# A nanobody against a Micrococcales anti-sigma factor antagonist

The target is an anti-sigma factor antagonist from Micrococcales, possibly a single domain of the full protein.

Target sequence: MGRLRPRGVERDHPGRALSWPQGPVHRRKADRPVNLTVTSGSAYAVIALEGRLTAPGVPRLRSAISELVDGGSNRVVIDLAGTEFVDSSGLGALIGGLKSARLAGGDLRIARVTEPVRRVLKLTNLDRVLREYDTVEAAFDER

The binder is a 113-residue nanobody, numbered sequentially along its chain rather than by an antibody convention.

Starting sequence: DVQLQASGGGSVQAGGSLRLSCVASQNIASIESIGWYRQVPGSQRERVALIGKGFIIYAGSVEGRFTISRDNAKNSIYLQMNNLKPEDSAVYYCRAMRGDVYWGQGTQVTVSS

Here is the predicted structure of the unmutated complex.
């Protein structure tokens, strides 16, 4: 790949891999870490994800889960309504969080799973480990 | 060691607003997490709002009414508390984690009505 002489910010193109030099001047949407909204309650905590759950977002998701669990919020719901893509790093973060929550005597559950993410869970057999729920409220409402 | 000094407490009627401030003695950019806890006599301190690396946690009871923010240039965090309820009455503490946990002195918030 040759470097072009222009300022090095290329227009975003569908289907193109990220290329230099979108660095310090401009960030493409595909580079953004997933956005997290975290709410803790007495019964369970909710982490709502918006965007793609991929490697750039993994550290913040792991840290959010760790802070919740270490602070006594060991029942965690991951709300996936805003997520239509997850890669192997994202799946690893969910599994790591599940292990952390269970070691603390709780659980990690997923809710409002989109069809593309559900297919990934089935293909990887993680649907056997990460039980999905139709709503956030239902995740810890069952006996 | 991190020294934390909280201020901005006071008395207000229900529906009112208050803004708490907490100034850290050292660069807050190196802090793992920093935020606000509150305590009613006879109860444990509870997390109200906390800034971590790349995320914010709110207690469900304050979501939408309270906003935590950070000003790295002033080594400060703030808690904007809107639509206050009597249930929000408590001593509010600033808390930081950097290896160990550090607490500021409390500032009393009293919501009457």
């Amino acid at each position: 790949m040759g470097r072009l002489r222009p300022r090095g910010v290329e227009r975003d193109h569908p289907g193109r891999a990220l290329s230099w030099p979108q660095g310090p001047v401009h960030r493409r949407k595909a580079d953004r870490p997933v956005n997290l909204t975290v709410t803790s309650g007495s019964a369970y905590a909710v982490i709502a994800l918006e965007g793609r759950l991929t490697a750039p977002g993994v550290p913040r998701l792991r840290s959010a889960i760790s802070e919740l669990v270490d602070g006594g919020s060991n029942r965690v719901v991951i709300d996936l309504a805003g997520t239509e893509f997850v890669d192997s790093s994202g799946l690893g973060a969910l599994i790591g969080g599940l292990k952390s929550a269970r070691l603390a005597g709780g659980d990690l559950r997923i809710a409002r799973v989109t069809e593309p993410v559900r297919r990934v869970l089935k293909l990887t057999n993680l649907d056997r480990v990460l039980r999905e729920y139709d709503t956030v409220e239902a995740a810890f409402d069952e006996r | 060691d991190v020294q934390l000094q909280a201020s901005g407490g006071g008395s207000v009627q229900a529906g009112g607003s208050l803004r708490l401030s907490c100034v850290a003695s050292q660069n807050i950019a190196s802090i793992e997490s920093i935020g606000w806890y509150r305590q009613v006599p006879g109860s444990q301190r509870e997390r109200v709002a906390l800034i971590g690396k790349g995320f914010i946690i709110y207690a469900g009871s304050v979501e939408g009414r309270f906003t935590i923010s950070r000003d790295n240039a002033k080594n400060s965090i703030y808690l904007q508390m809107n639509n206050l309820k009597p249930e929000d009455s408590a001593v509010y503490y600033c808390r930081a984690m950097r290896g160990d946990v550090y607490w500021g002195q409390g500032t009393q918030v009293t919501v009457s009505s």

The site pairs a target helix, carrying Ser63, Ala64, Glu67 and Leu68, with a strand running from Leu36 to Ser40. All structures here are predicted, and every binding outcome is computed from them rather than measured.

At the start, the binder's CDR2 lies across this surface. Its Leu50 rests on target Glu67, Phe55 on Ser63, Ala64 and Glu67, and Ile57 on Val38, Glu67 and Leu68. Binder Tyr58 and Gly60 form backbone hydrogen bonds with the target strand, and binder Glu63 hydrogen-bonds to target Thr39. From CDR3, Arg95 makes a salt bridge with target Glu67.

## The CDR3 periphery and the junction of strand and helix

The first candidate is D100R, which replaces a CDR3 aspartate that has no stable contact with the target. Variant D100R is annotated as affinity-enhancing in the prediction and becomes the running best.

Arg100 makes no lasting contact either. Elsewhere, binder Ser33 gains a hydrogen bond to target Glu67, while binder Glu63 stops packing against target Thr39. A more positive binder may suit the acidic part of the helix, but no direct contact at this position explains the gain.

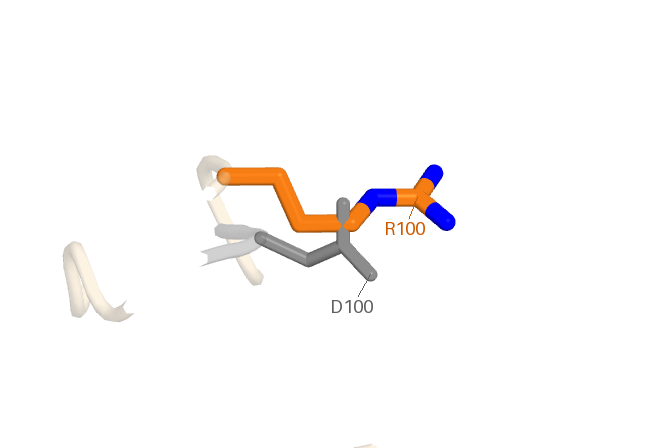
Close-up of D100R, with the old side chain in gray and the new one in orange; target residues, blue when present, are too distant to be drawn. In every panel, a dashed line is a polar contact in that particular model; the text follows the consensus of the predictions, so the two can differ.

I57V shortens the CDR2 isoleucine that lies against target Val38, Glu67 and Leu68. For this variant, the prediction is a large affinity loss, and Ile57 stays.

Val57 reaches only Val38, and binder Phe55 loses a contact with target Leu36. Valine keeps the branched shape but lacks one carbon, which is apparently needed to touch both strand and helix.

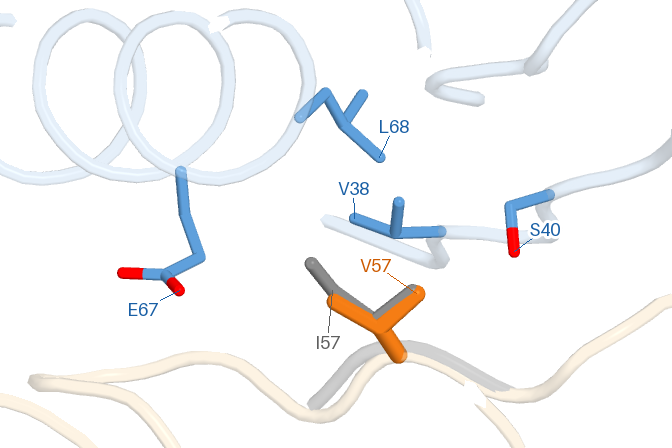
Close-up of I57V with target Val38, Ser40, Glu67 and Leu68.

## CDR1 and CDR2 along the helix

S33L puts leucine in place of the CDR1 serine that hydrogen-bonds to target Glu67. This mutation tends to worsen modelled binding sharply, and it is dropped.

The complex has no reliable predicted arrangement, so new contacts cannot be assigned. Leucine cannot replace the hydroxyl's hydrogen bond and may fit poorly among the present neighbors, though both explanations are conjecture.

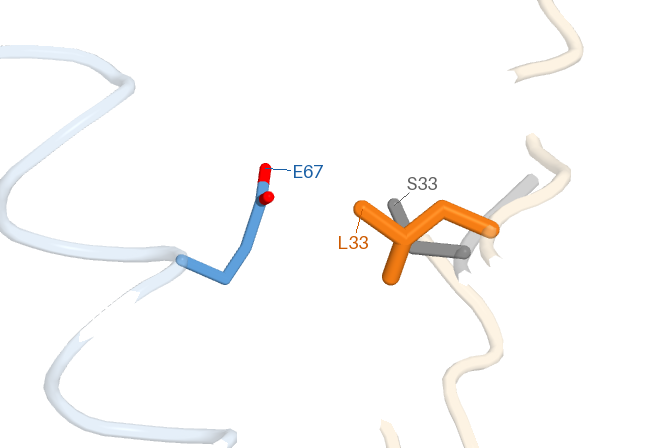
Close-up of S33L with target Glu67.

F55Y adds a hydroxyl to the CDR2 ring that now covers target Leu36, Ser63, Ala64 and Glu67. The F55Y variant is expected to bind far less avidly than the running best, so Phe55 stays.

Tyr55 hydrogen-bonds to both the side chain and backbone of Ser63 and keeps the helix contacts, but no longer packs against Leu36. Satisfying the hydroxyl may pull the ring out of its preferred position, or cost more in lost hydration than the new bonds return.

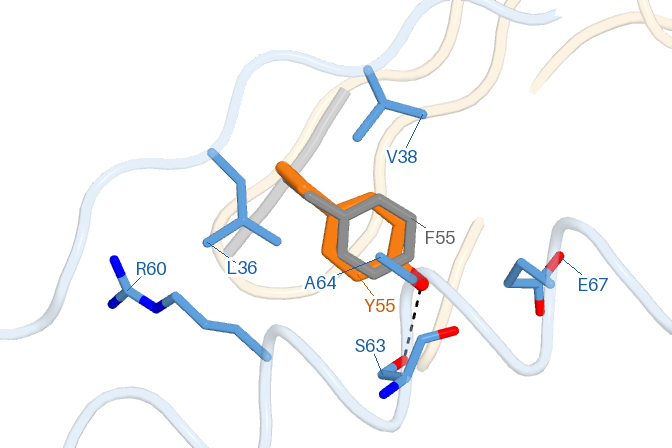
Close-up of F55Y with target Leu36, Ser63, Ala64, Glu67 and their neighbors.

G54W places a bulky ring on a CDR2 glycine that only grazes target Arg60. If G54W were made, binding would be severely compromised according to the prediction, and the mutation is not kept.

Trp54 lies against target Pro59, Arg60 and Ser63, while the adjacent Phe55 loses target Leu36. Glycine allows backbone shapes that other residues resist, so the added surface may come at the price of a distorted loop.

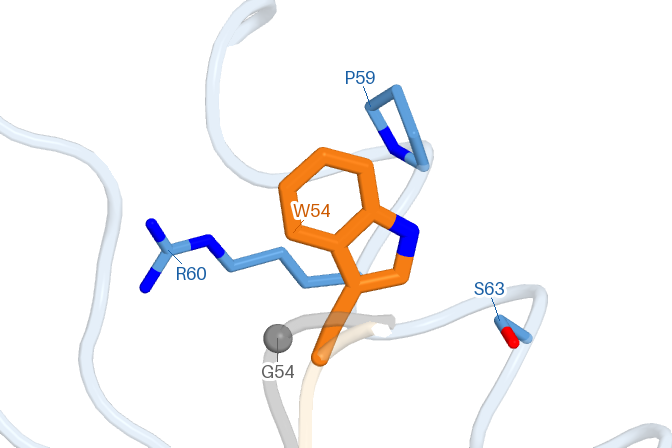
Close-up of G54W with target Pro59, Arg60 and Ser63.

F55Q exchanges the binder's ring over target Leu36, Ser63, Ala64 and Glu67 for a flexible amide. Variant F55Q is computed to be strongly affinity-lowering, and the running best is unchanged.

No dependable binding geometry emerges. A plausible reading is that glutamine cannot supply the broad nonpolar face that seats CDR2 on the helix.

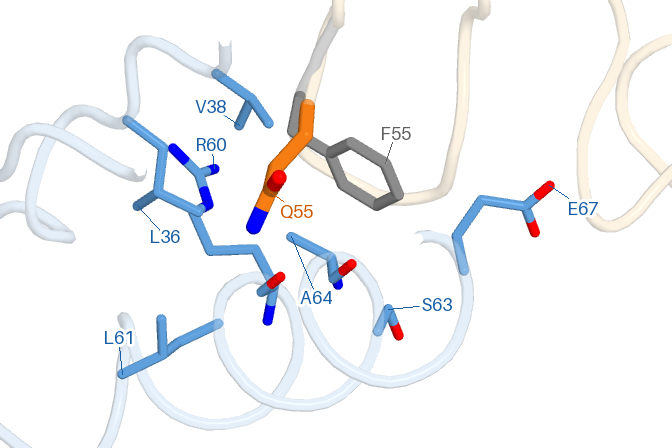
Close-up of F55Q, laid onto the earlier design's pose, with target residues including Leu36, Ser63, Ala64 and Glu67.

## The acidic patch and the neighboring CDR2 surface

M97K introduces a positive charge at a CDR3 methionine with no persistent target contact. The result is a predicted affinity gain, and M97K joins D100R in the running best.

Lys97 forms salt bridges with target Glu67 and Asp70. These acids sit about a helical turn apart, where a long, flexible lysine can reach both. That pairing probably accounts for the improvement.

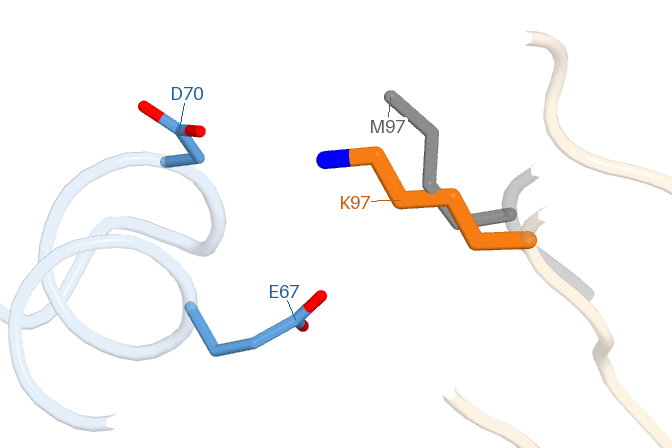
Close-up of M97K with target Glu67 and Asp70.

Consider I56K, at a CDR2 isoleucine that just brushes target Val38. It tends to leave predicted binding alone and is not carried forward.

Lys56 has the same marginal contact with Val38. Tolerance of such different chemistry suggests that this side chain points mostly toward solvent, unlike those on either side of it.

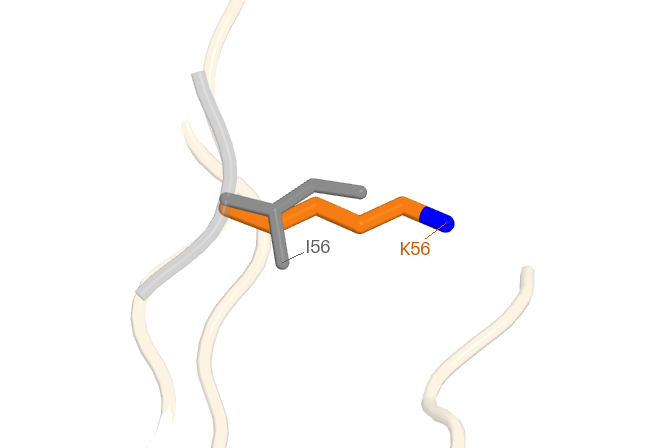
Close-up of I56K, with no target residue near enough to be drawn.

S33Q lengthens the CDR1 serine, which now both hydrogen-bonds to target Glu67 and rests against it. The S33Q variant is predicted to bind much less avidly than the running best and is set aside.

Gln33 touches Glu67 without the hydrogen bond. Binder Arg95 loses its salt bridge to Glu67, and Lys97 loses its bridge to target Asp70. Binder Arg47 gains a salt bridge with Glu67 and Ile57 gains packing there, evidently without compensating. The longer side chain seems to disturb the charged network around the helix.

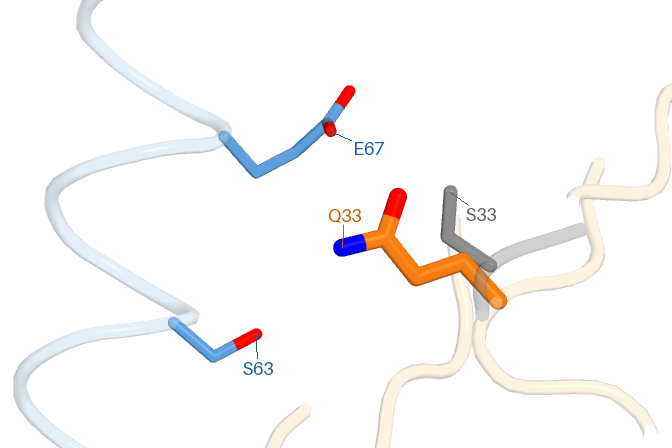
Close-up of S33Q with target Ser63 and Glu67.

F55E puts an acid in place of the binder ring, which currently contacts target Ser63, Ala64 and Glu67. If F55E were made, modelled binding would probably be badly compromised, so Phe55 remains.

As with glutamine, the binder cannot be placed with confidence. Loss of the ring is the likely shared cause, and repulsion from Glu67 may add to it.

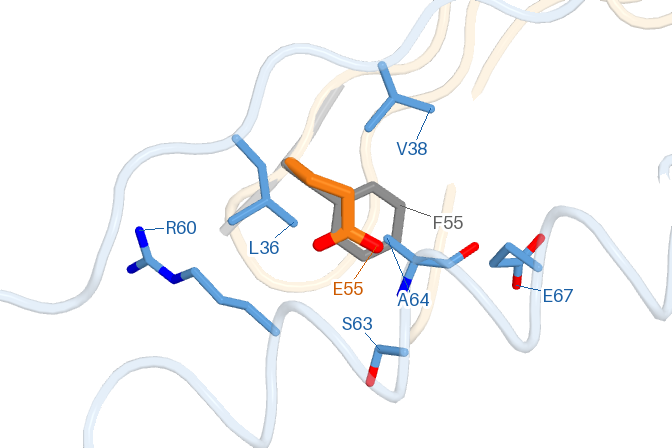
Close-up of F55E, laid onto the earlier design's pose, with target residues including Leu36, Ser63, Ala64 and Glu67.

S33I/R95F changes two binder partners of target Glu67 together: the hydrogen-bonding serine in CDR1 and the salt-bridging arginine in CDR3. Variant S33I/R95F is annotated as affinity-enhancing by the computation, and both mutations enter the running best.

Ile33 packs against Glu67, while Phe95 only skims it. Binder Ile57 gains contact with Glu67 as Phe55 gives it up, and framework Arg47 gains a hydrogen bond to target Ser73. Nonpolar packing around the glutamate may be acceptable because Lys97 still pairs with its charge. Neither mutation is tested alone, so neither takes the credit. The contrast with S33L could reflect side-chain shape or the changed residues at 95 and 97.

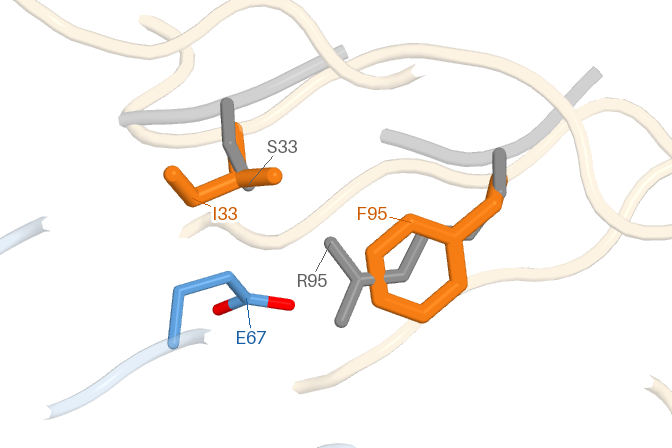
Close-up of S33I/R95F with target Glu67.

## CDR2 and CDR3 across the helix face

K53E reverses the charge of a CDR2 lysine at the fringe of target Arg60. Predicted affinity is roughly at parity, and the running best keeps Lys53.

Glu53 also remains at the fringe of Arg60. No salt bridge appears despite the opposite charges, perhaps because the pair is too exposed and mobile.

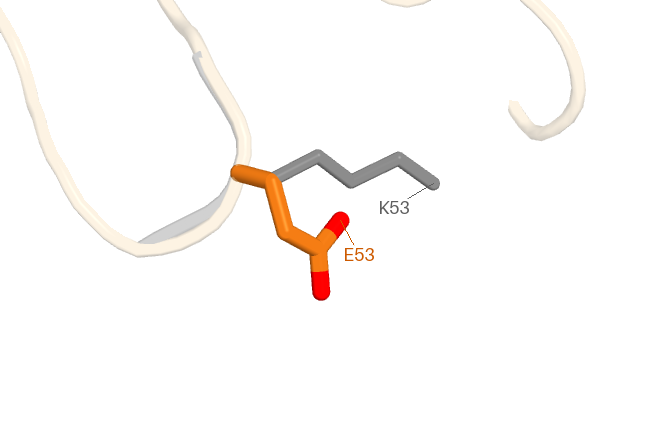
Close-up of K53E, with no target residue near enough to be drawn.

Consider I57M, which replaces the branched binder side chain on target Val38, Glu67 and Leu68 with an unbranched one. It tends to worsen computed binding greatly and is dropped.

Met57 touches the same residues. Binder Phe55 gains packing on Val38 and Ile56 gains a backbone hydrogen bond to it, while Arg47 loses its bond to the backbone of target Leu68. These contacts do not readily explain so large a loss. Together with I57V, the result suggests that isoleucine's exact shape matters.

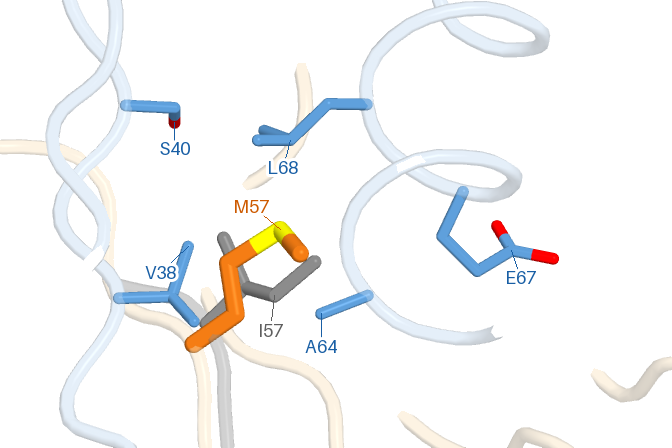
Close-up of I57M with target Val38, Ser40, Ala64, Glu67 and Leu68.

K53E/F55W combines the charge reversal near target Arg60 with enlargement of the ring that sits on target Leu36, Ser63 and Ala64. This variant is expected to bind far less avidly than the running best, and neither mutation is kept.

Glu53 still hardly reaches Arg60. Trp55 spreads over Arg60, Ser63, Ala64 and Glu67 and hydrogen-bonds to Ser63, but leaves Leu36. Binder Arg47 loses its bonds to the backbone of target Glu67 and Leu68, along with its packing on Leu68. Since K53E alone changes little, tryptophan is the likely cause, possibly by shifting the binder on the helix.

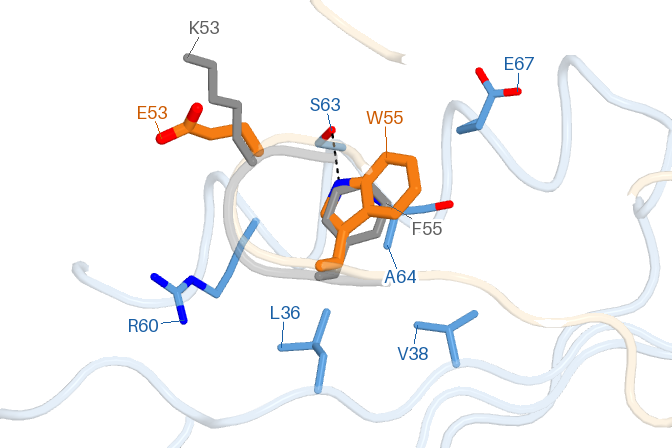
Close-up of K53E/F55W with target Leu36, Val38, Arg60, Ser63, Ala64 and Glu67.

K97Y substitutes tyrosine for the CDR3 lysine that bridges target Glu67 and Asp70. If K97Y were made, binding would be expected to suffer heavily, so Lys97 stays.

The binder adopts a different pose, with Tyr97 against target Val120, Leu123 and Thr124. Removing the charge may release an anchor on the helix, while the ring may favor a more hydrophobic patch.

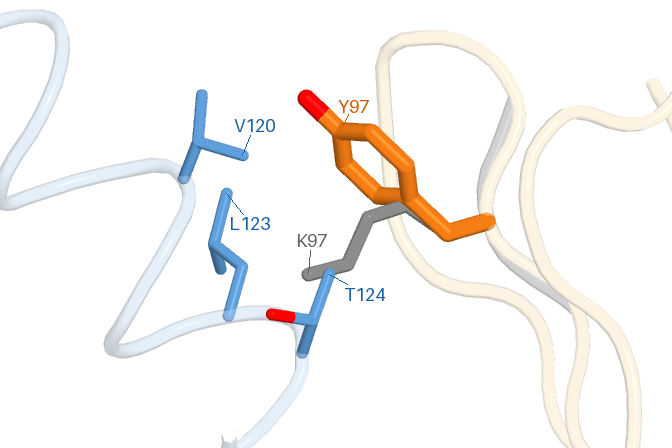
Close-up of K97Y, with the old binder laid onto the new pose, beside target Val120, Leu123 and Thr124.

F55W/R98K enlarges the binder ring on target Leu36, Ser63 and Ala64 and swaps a CDR3 arginine that has no stable target contact. Variant F55W/R98K is predicted to be strongly affinity-lowering and is not adopted.

Lys98 makes no lasting contact. Trp55 keeps the phenylalanine's partners, adds target Arg60 and Glu67, and hydrogen-bonds to Ser63, while binder Ile56 gains a backbone bond with target Val38. Binder Arg47, however, loses its hold on target Leu68 and Ser73. R98K is not tested separately, but both tryptophan candidates disturb Arg47, which hints that extra bulk at 55 costs contacts elsewhere even when Leu36 is retained.

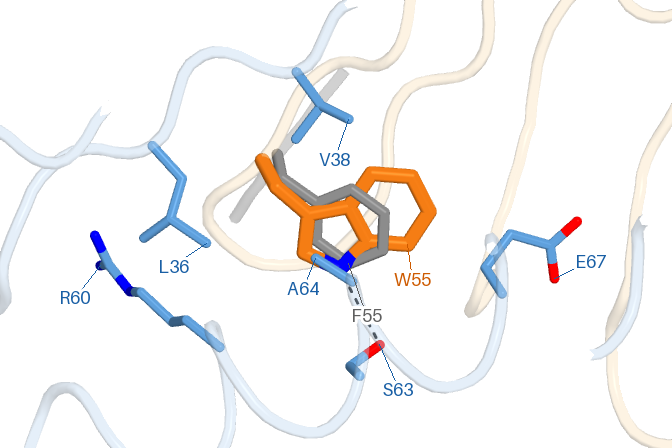
Close-up of F55W with target Leu36, Val38, Arg60, Ser63, Ala64 and Glu67.

## The whole interface

The best design overall is S33I/R95F/M97K/D100R. Its predicted binding is far better than that of the starting nanobody, and its interface is modelled with confidence.

Final sequence: DVQLQASGGGSVQAGGSLRLSCVASQNIASIEIIGWYRQVPGSQRERVALIGKGFIIYAGSVEGRFTISRDNAKNSIYLQMNNLKPEDSAVYYCFAKRGRVYWGQGTQVTVSS

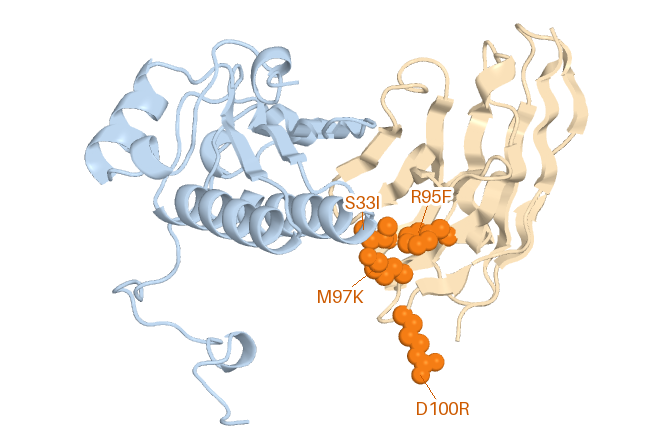
The whole final complex, with the target in pale blue, the binder in pale orange and the side chains that differ from the start as orange spheres.

The predictions favor a binder that holds the target's strand and helix together. Binder Tyr58 and Gly60 pair with the strand backbone at Val38 and Ser40. Phenylalanine suits binder position 55, over target Leu36, Ser63 and Ala64, and isoleucine suits 57, between Val38, Glu67 and Leu68.

At the acidic patch, they favor lysine at binder position 97 to pair with target Glu67 and Asp70, with Leu50 and Ile33 packed against Glu67. Ile33 is supported only in combination with Phe95. Framework Arg47 adds hydrogen bonds to target Ser40, Ser73 and the helix backbone, and arginine is preferred to aspartate at binder position 100 despite making no steady contact.

The predictions disfavor polar or larger replacements for Phe55, valine or methionine at 57, tryptophan at 54, tyrosine at 97, and leucine or glutamine at 33 while Arg95 is present. Positions 53 and 56 tolerate the charge changes tried, without benefit. Added contacts at one residue are a poor guide here unless the rest of the interface stays in place.